# Substitutions in a nanobody against a putative formaldehyde-activating enzyme

The surface covered by the nanobody had two kinds of chemistry: hydrophobic and aromatic side chains on strands and nearby loops, and acidic side chains on loops. It belonged to a putative glutathione-dependent formaldehyde-activating enzyme from bacteria. All structures and binding outcomes here were computed, and none was measured in an experiment.

Target sequence: MHRGSCLCGAVTFSIEAELTDPLACHCKQCRQQSGHFFAAIHAPKDAVTFACQDGLTWYRASDLAARGFCRECGSTLFWRADDGDGIAVALASLDRPTGVSLGRHVWVNGKGDYYDIADGLPQHEGFGE

Starting nanobody: QVQLVESGGALVQPGGSLRLSCAASGFTVSRGAVRWYRQAPGKEREWVATISGSDGYTAYEDSVKGRFTISRDDARNTVYLQMNSLKPEDTAVYYCAKVRAGPFGGEEYDSWGQGTQVTVSS

Structure prediction before any mutation:
């Protein structure tokens, strides 16, 4: 259904589910790892199938979740809680067309001071409802 | 539903050891995250150690690294805290808690235990 990869191709995957809740996360960890806000969708863990995962590496910035990236090219790809069956997937890693547009901004209380959010979408201090 | 029962607290001398147990019901310890916290009289509850996920990832607060070990027994659905080289500063009520990551960095606590008293006499 949807295909994606890191920049170099050492991580390639497909998602066989609807892409839900496209959002931008402005928290400090997301900004540090991705270089800006982390734009992502959610999918079931079981809906993600890898064609290649040679470069896939998981970094634990917390004791409850891991962040997936490519160790070869540095692409930020995933966020995954240890408890639960969902996974966040970087929108930038998906091939066009995605069929979605960003719908909201979350964790705006962690936003960098070097940019404004001017797209008129809902903004939440935390994750929101 | 979710219940956590701590046990194993006792009075010990400095340098001694204790093993605390956290018996869980209503969820499977290997599929979530369990943390130990402690609270000394007049102080805020502070994080001590975590065991998380099916791989059993562990993390520790700096002051207990090398002295405390968190582990679990999946067959008994129980989490343990082995405390060695105990100091008077370790005196506290110890609690276990079931925790999960909120989306993108929030934390949610599903349940807390009643606590077990550890006293290290100087």
């Amino acid at each position: 259904m949807h295909r994606g990869s890191c920049l170099c191709g050492a991580v390639t995957f497909s998602i066989e589910a609807e892409l839900t809740d496209p959002l931008a996360c402005h928290c400090k960890q997301c900004r540090q790892q991705s270089g800006h806000f982390f734009a992502a969708i959610h999918a079931p863990k079981d809906a993600v199938t890898f064609a290649c995962q040679d470069g896939l590496t998981w970094y634990r910035a917390s004791d409850l979740a891991a962040r997936g990236f490519c160790r070869e090219c540095g692409s930020t790809l995933f966020w995954r809680a240890d408890d639960g069956d969902g996974i966040a997937v970087a929108l930038a890693s998906l091939d066009r067309p995605t069929g979605v547009s960003l719908g909201r901004h979350v964790w705006v209380n962690g936003k960098g001071d070097y940019y404004d959010i001017a797209d008129g979408l809902p903004q939440h201090e935390g994750f929101g409802e | 539903q979710v219940q956590l029962v701590e046990s194993g607290g006792a009075l010990v001398q400095p340098g001694g050891s204790l093993r605390l147990s956290c018996a869980a019901s209503g969820f499977t310890v290997s599929r979530g995250a369990v943390r130990w916290y402690r609270q000394a009289p007049g102080k805020e509850r502070e994080w001590v150690a975590t065991i998380s996920g099916s791989d059993g990832y562990t993390a520790y607060e700096d002051s207990v690294k090398g002295r405390f070990t968190i582990s679990r027994d999946d067959a008994r659905n129980t989490v343990y805290l082995q405390m060695n080289s105990l100091k008077p500063e370790d005196t506290a009520v110890y609690y276990c808690a079931k925790v999960r990551a909120g989306p993108f960095g929030g934390e949610e606590y599903d349940s807390w235990g009643q606590g077990t008293q550890v006293t290290v006499s100087s």

Numbering runs sequentially along each chain and follows no antibody scheme.

At the start, binder R35, T50, S52 and Y57 gathered around target D63. In CDR3, binder V99 and A101 lay against target L64, while binder F104 sat among target L23, C25, F38, W79, A88 and F127.

## Variant 1: Y57D/G102R

With Y57D/G102R installed, the nanobody was predicted to be a poorer binder than the starting design. Binder Y57 in CDR2 had rested against target R60 and D63, and binder G102 in CDR3 had grazed target W79. The variant could not be placed reliably. An aspartate near target D63 might have been repelled, but neither substitution was tested alone.

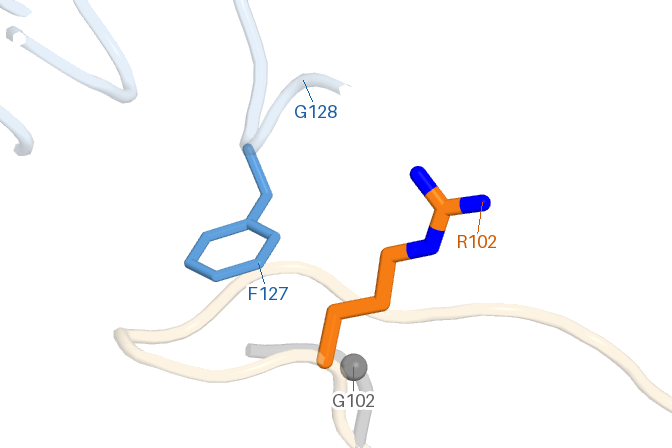
G102R near target F127 and G128, with the old side chain gray, the new one orange and target residues blue. In every panel, a dashed line is a polar contact in that particular model; the text counts only contacts that most of the models share.

## Variant 2: S52R/G106L

In silico, the affinity of S52R/G106L declined relative to the starting design. Binder S52 in CDR2 had hydrogen-bonded to target D82 and the backbone of target D63, while binder G106 in CDR3 had only brushed target W107. No dependable pose emerged. Arginine suits acidic neighbors in charge, but may have been too long to replace serine's close hydrogen bonds.

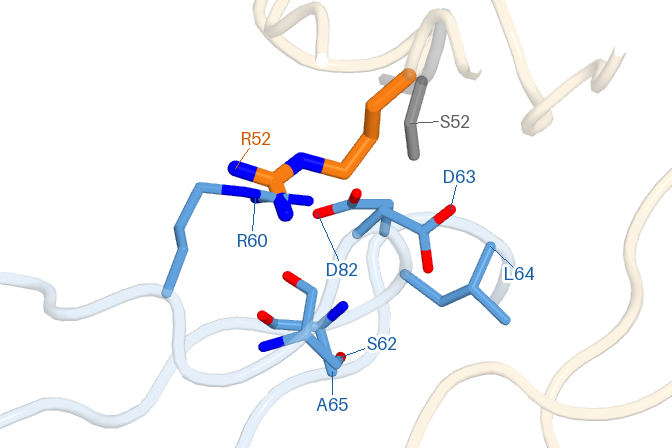
S52R laid onto the earlier pose, near target R60, D63, L64 and D82.

## Variant 3: Y57Q/P103Y

The predicted effect of Y57Q/P103Y on binding was unfavorable, so the starting design stayed. Binder P103 in CDR3 had touched target F127 and made a backbone hydrogen bond to target W107. The new contacts were uncertain. Losing either proline's rigidity or the aromatic ring of binder Y57 could have been responsible.

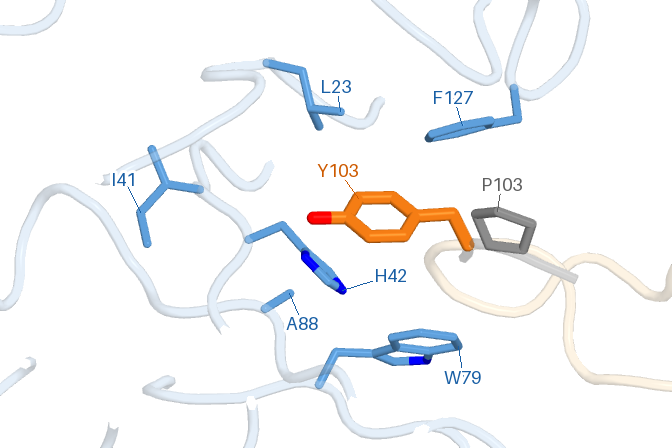
P103Y among target L23, H42, W79 and F127.

## Variant 4: A33S/D110L

With A33S/D110L in place, predicted binding rose, and this became the best design so far. In CDR1, binder A33 had scarcely reached target L64, whereas the new serine hydrogen-bonded to target D83. In CDR3, binder D110 had held a negative charge near that same aspartate, and the leucine made no lasting contact. The added bond, relief of repulsion, or both could explain the gain.

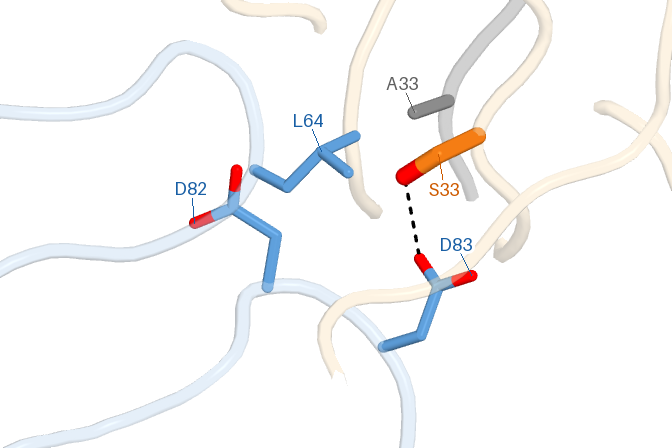
A33S beside target L64, D82 and D83.

## Variant 5: R35G/T50N

Against the best design so far, R35G/T50N was predicted to lose heavily on binding. Binder R35 in CDR1 had formed a salt bridge with target D63, and binder T50 in CDR2 had hydrogen-bonded to it. The variant had no trustworthy pose. Glycine cannot supply the charge, and asparagine may have offered its hydrogen bond in an unsuitable geometry.

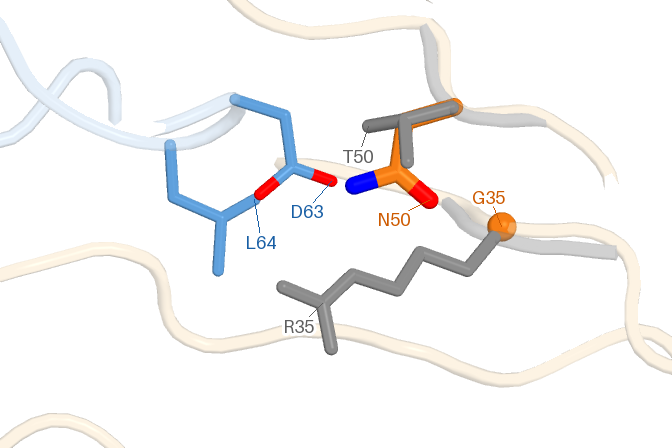
R35G/T50N laid onto the earlier pose, beside target D63 and L64.

## Variant 6: R31K/E107P

With R31K/E107P installed, the nanobody was predicted to be a far superior binder, and both substitutions were carried forward. Binder position 31 in CDR1 only skimmed target D83 as either arginine or lysine. Binder E107 in CDR3 had leaned on target L64 with its charge close to target D63. Proline removed that charge and hardly touched the leucine, which also lost its contact with binder R35. Less repulsion, perhaps with a stiffer loop, was a plausible explanation, although the two substitutions were never separated.

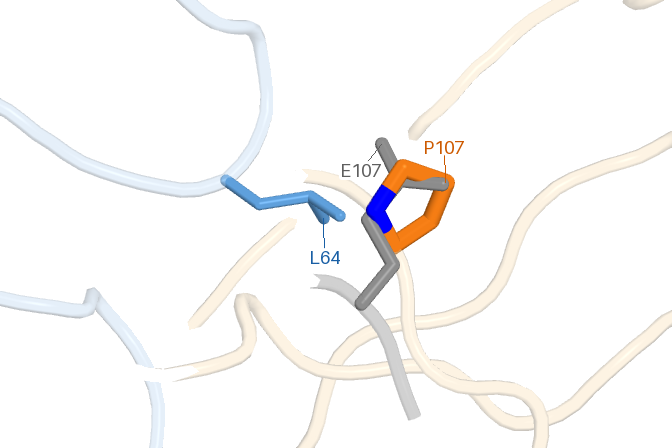
E107P beside target L64.

## Variant 7: F104V

In silico, the affinity of F104V declined relative to the best design so far. In that design, binder F104 reached target C30 and H42 as well as its original partners. Valine kept only target W79 and A88. Contacts shifted elsewhere too: binder D55 gained a salt bridge with target R60, while binder S52 lost its bond to the target D63 backbone. This single substitution suggested that valine was too small for the hydrophobic pocket.

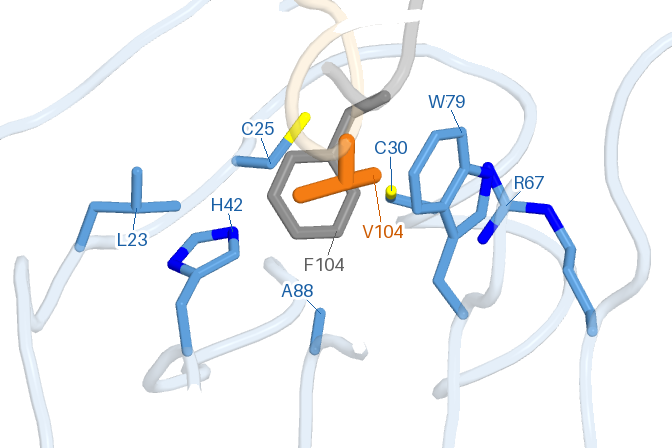
F104V among target L23, C25, C30, H42, W79 and A88.

## Variant 8: S33I/A101Y

The computed effect of S33I/A101Y on binding was strongly unfavorable. Binder S33 had bonded to target D83 through both backbone and side chain, and isoleucine traded those bonds for packing against target L64, D82 and D83. Tyrosine at binder position 101 kept alanine's partners, target L64 and W79, while binder R100 lost contact with target D83. A nonpolar group against the aspartates, or crowding by tyrosine, may have been costly.

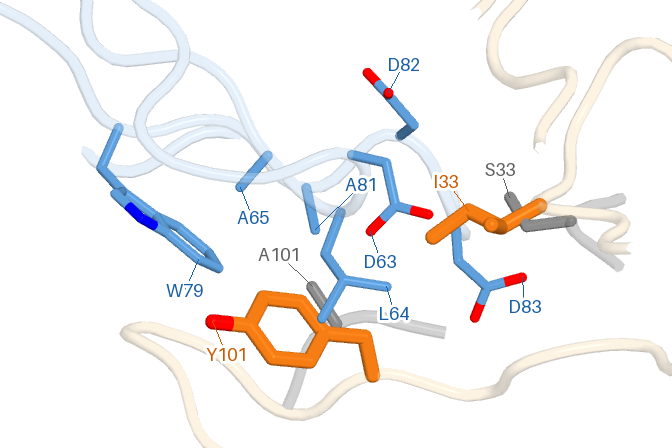
S33I/A101Y near target L64, W79, D82 and D83.

## Variant 9: R35G/P103I

With R35G/P103I in place, predicted binding fell sharply. The substitutions removed the arginine that paired with target D63 and the proline that lay against target F127. No reliable arrangement was found, possibly because both the polar and hydrophobic parts of the interface were disturbed.

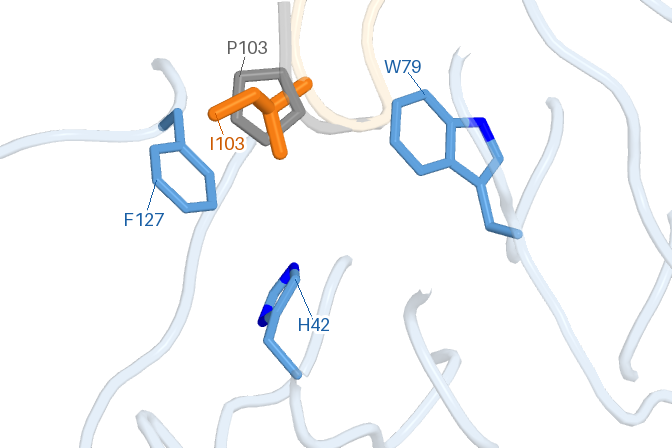
P103I near target H42, W79 and F127.

## Variant 10: R35K/Y57E

Against the best design so far, R35K/Y57E was expected to lose on binding by a wide margin. The old residues had both engaged target D63, but neither replacement held a steady contact, and the pose shifted. Binder T50 also lost target D63, and new contacts, including a salt bridge from binder R100 to target D83, did not compensate. Lysine may have lacked arginine's reach, and glutamate may have been repelled by target D63.

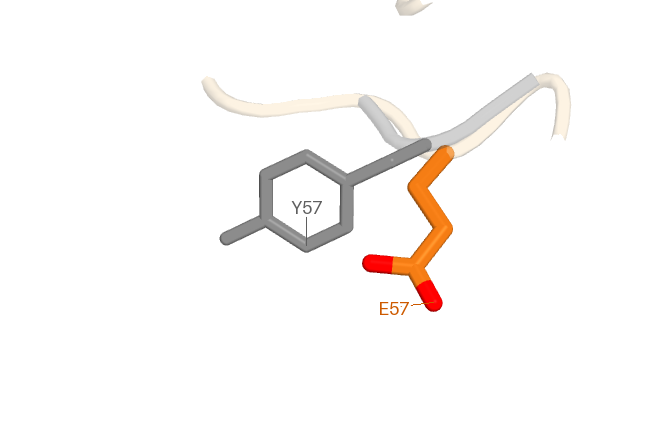
Y57E, with the old binder laid onto the new pose and no target residue close enough to draw.

## Variant 11: P103W/F104I

With P103W/F104I installed, the nanobody was modelled as a far inferior binder. Binder P103 and F104 had together engaged target W107, F127 and the hydrophobic pocket. Where their replacements sat was uncertain, but bulky tryptophan followed by a smaller, branched residue probably matched that surface poorly.

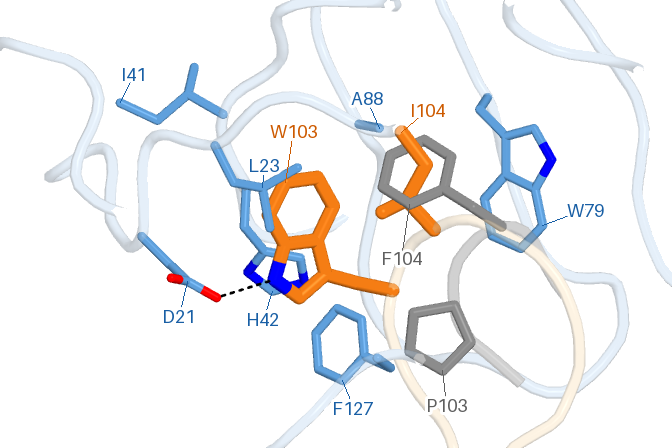
P103W/F104I among target L23, H42, W79, A88 and F127.

## Variant 12: R35K/A101M

In silico, the affinity of R35K/A101M dropped far below that of the best design so far, and no convincing pose was obtained. Lysine kept the positive charge but may not have reproduced arginine's salt bridge with target D63. Methionine may also have overfilled the space where alanine had met target L64 and W79.

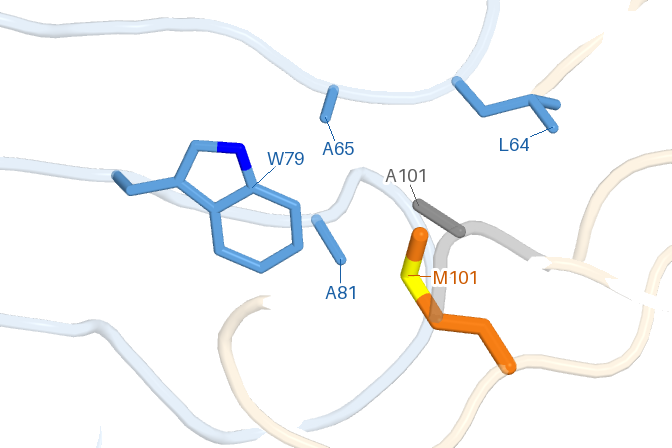
A101M laid onto the earlier pose, near target L64, A65, W79 and A81.

## Variant 13: G32A/T50I

The predicted effect of G32A/T50I on binding was highly unfavorable. Binder G32 in CDR1 had made only glancing contact with target D83, whereas binder T50 had hydrogen-bonded to target D63. The variant's placement was unresolved. Isoleucine lacks the hydroxyl for that bond, and alanine might have restricted a backbone shape available to glycine.

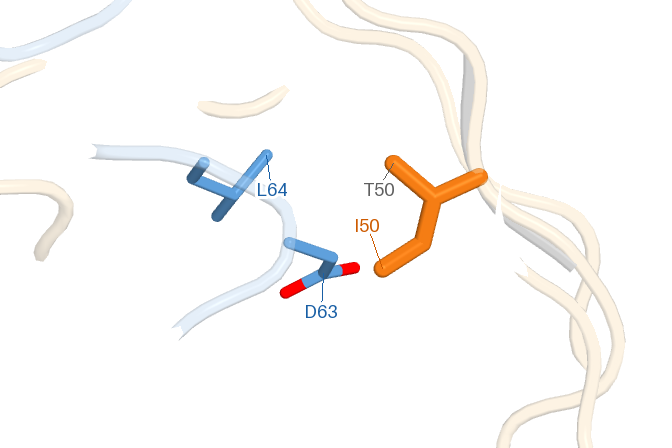
T50I laid onto the earlier pose, beside target D63 and L64.

## Variant 14: S33N/F104L

With S33N/F104L in place, modelled binding fell steeply. Asparagine kept a hydrogen bond to target D83, but the backbone bond disappeared, as did the contacts of binder K98 and R100 with that aspartate. Leucine stayed in the pocket and gained a backbone bond to target W107, yet lost target L23, A88 and F127. Either a looser hold on target D83 or an underfilled pocket could have contributed.

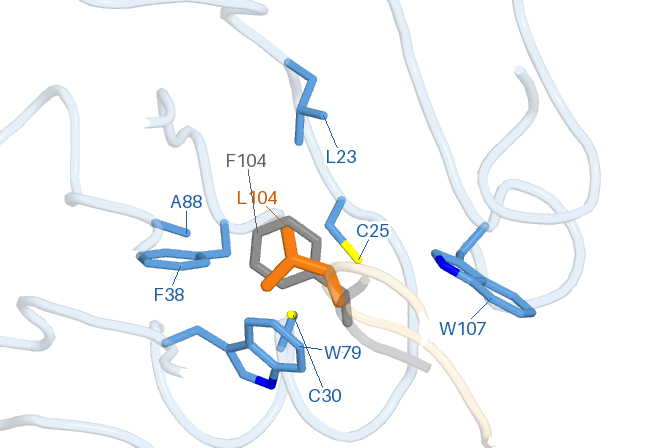
F104L among target L23, C25, C30, F38, W79, A88 and W107.

## Variant 15: S33V/P103V

Against the best design so far, S33V/P103V was predicted to lose on binding. Binder V33 touched target L64 but gave up serine's bonds to target D83. Binder V103 preserved proline's contacts and reached target W79, which binder A101 no longer touched. The added nonpolar contacts apparently did not make up for the lost hydrogen bonds or loop rigidity.

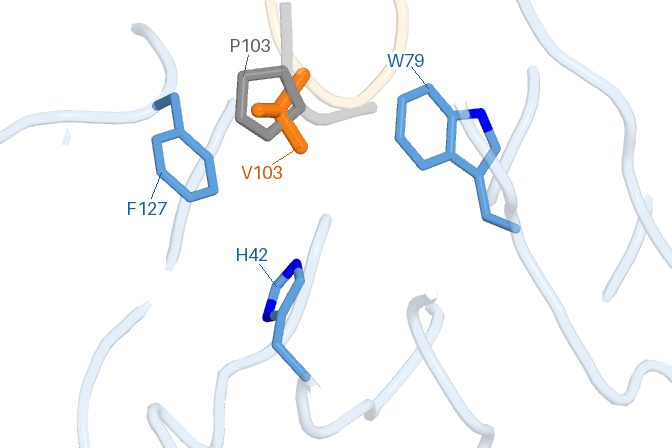
P103V near target H42, W79 and F127.

## Variant 16: G102I

With G102I installed, the nanobody was predicted to be a superior binder, and the substitution was kept. Glycine had only grazed target W79, whereas isoleucine settled against target W107. Binder F104 lost its contact with target H42, but the new hydrophobic packing on the tryptophan probably outweighed that loss.

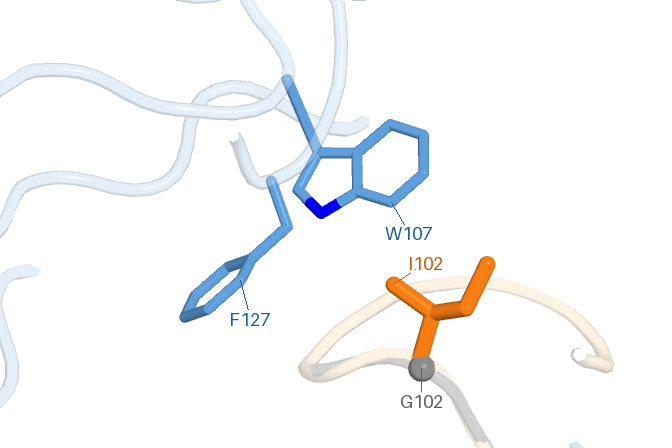
G102I beside target W107 and F127.

## The final design and what the target wants

The best design overall was variant 16, which carried R31K/A33S/G102I/E107P/D110L. It was predicted to bind far better than the start, and its interface was modelled with confidence.

Final nanobody: QVQLVESGGALVQPGGSLRLSCAASGFTVSKGSVRWYRQAPGKEREWVATISGSDGYTAYEDSVKGRFTISRDDARNTVYLQMNSLKPEDTAVYYCAKVRAIPFGGPEYLSWGQGTQVTVSS

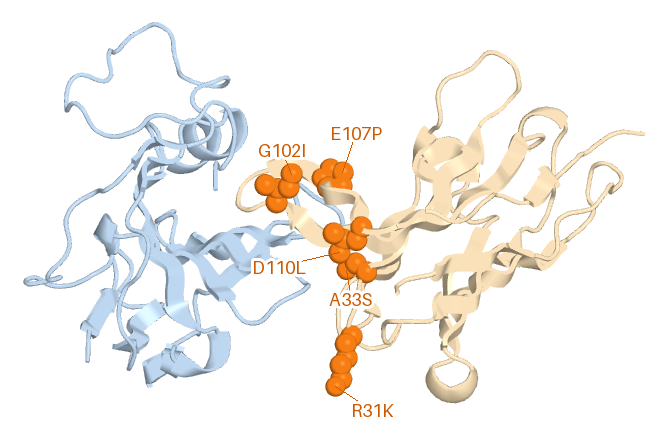
The final complex, with the target pale blue, the binder pale orange and side chains that differ from the start as orange spheres.

Around target D63 and D82, the predictions favored a polar network on the binder: arginine at 35, small hydroxyl side chains at 50 and 52, and tyrosine at 57. Facing target D83, they favored a hydrogen-bonding serine at binder position 33. These preferences came from paired substitutions, so each residue's share remained uncertain.

On the hydrophobic surface, the predictions favored a CDR3 with small alanine at 101, isoleucine at 102 against target W107, proline at 103, and phenylalanine at 104 filling the pocket around target W79. Only binder positions 102 and 104 were tested alone.

The predictions argued for avoiding acidic binder residues near target D63 and D83, nonpolar replacements for the binder's hydrogen-bonding side chains, and smaller aliphatic residues in place of binder F104. Even lysine for binder R35 appeared only in variants predicted to bind far worse.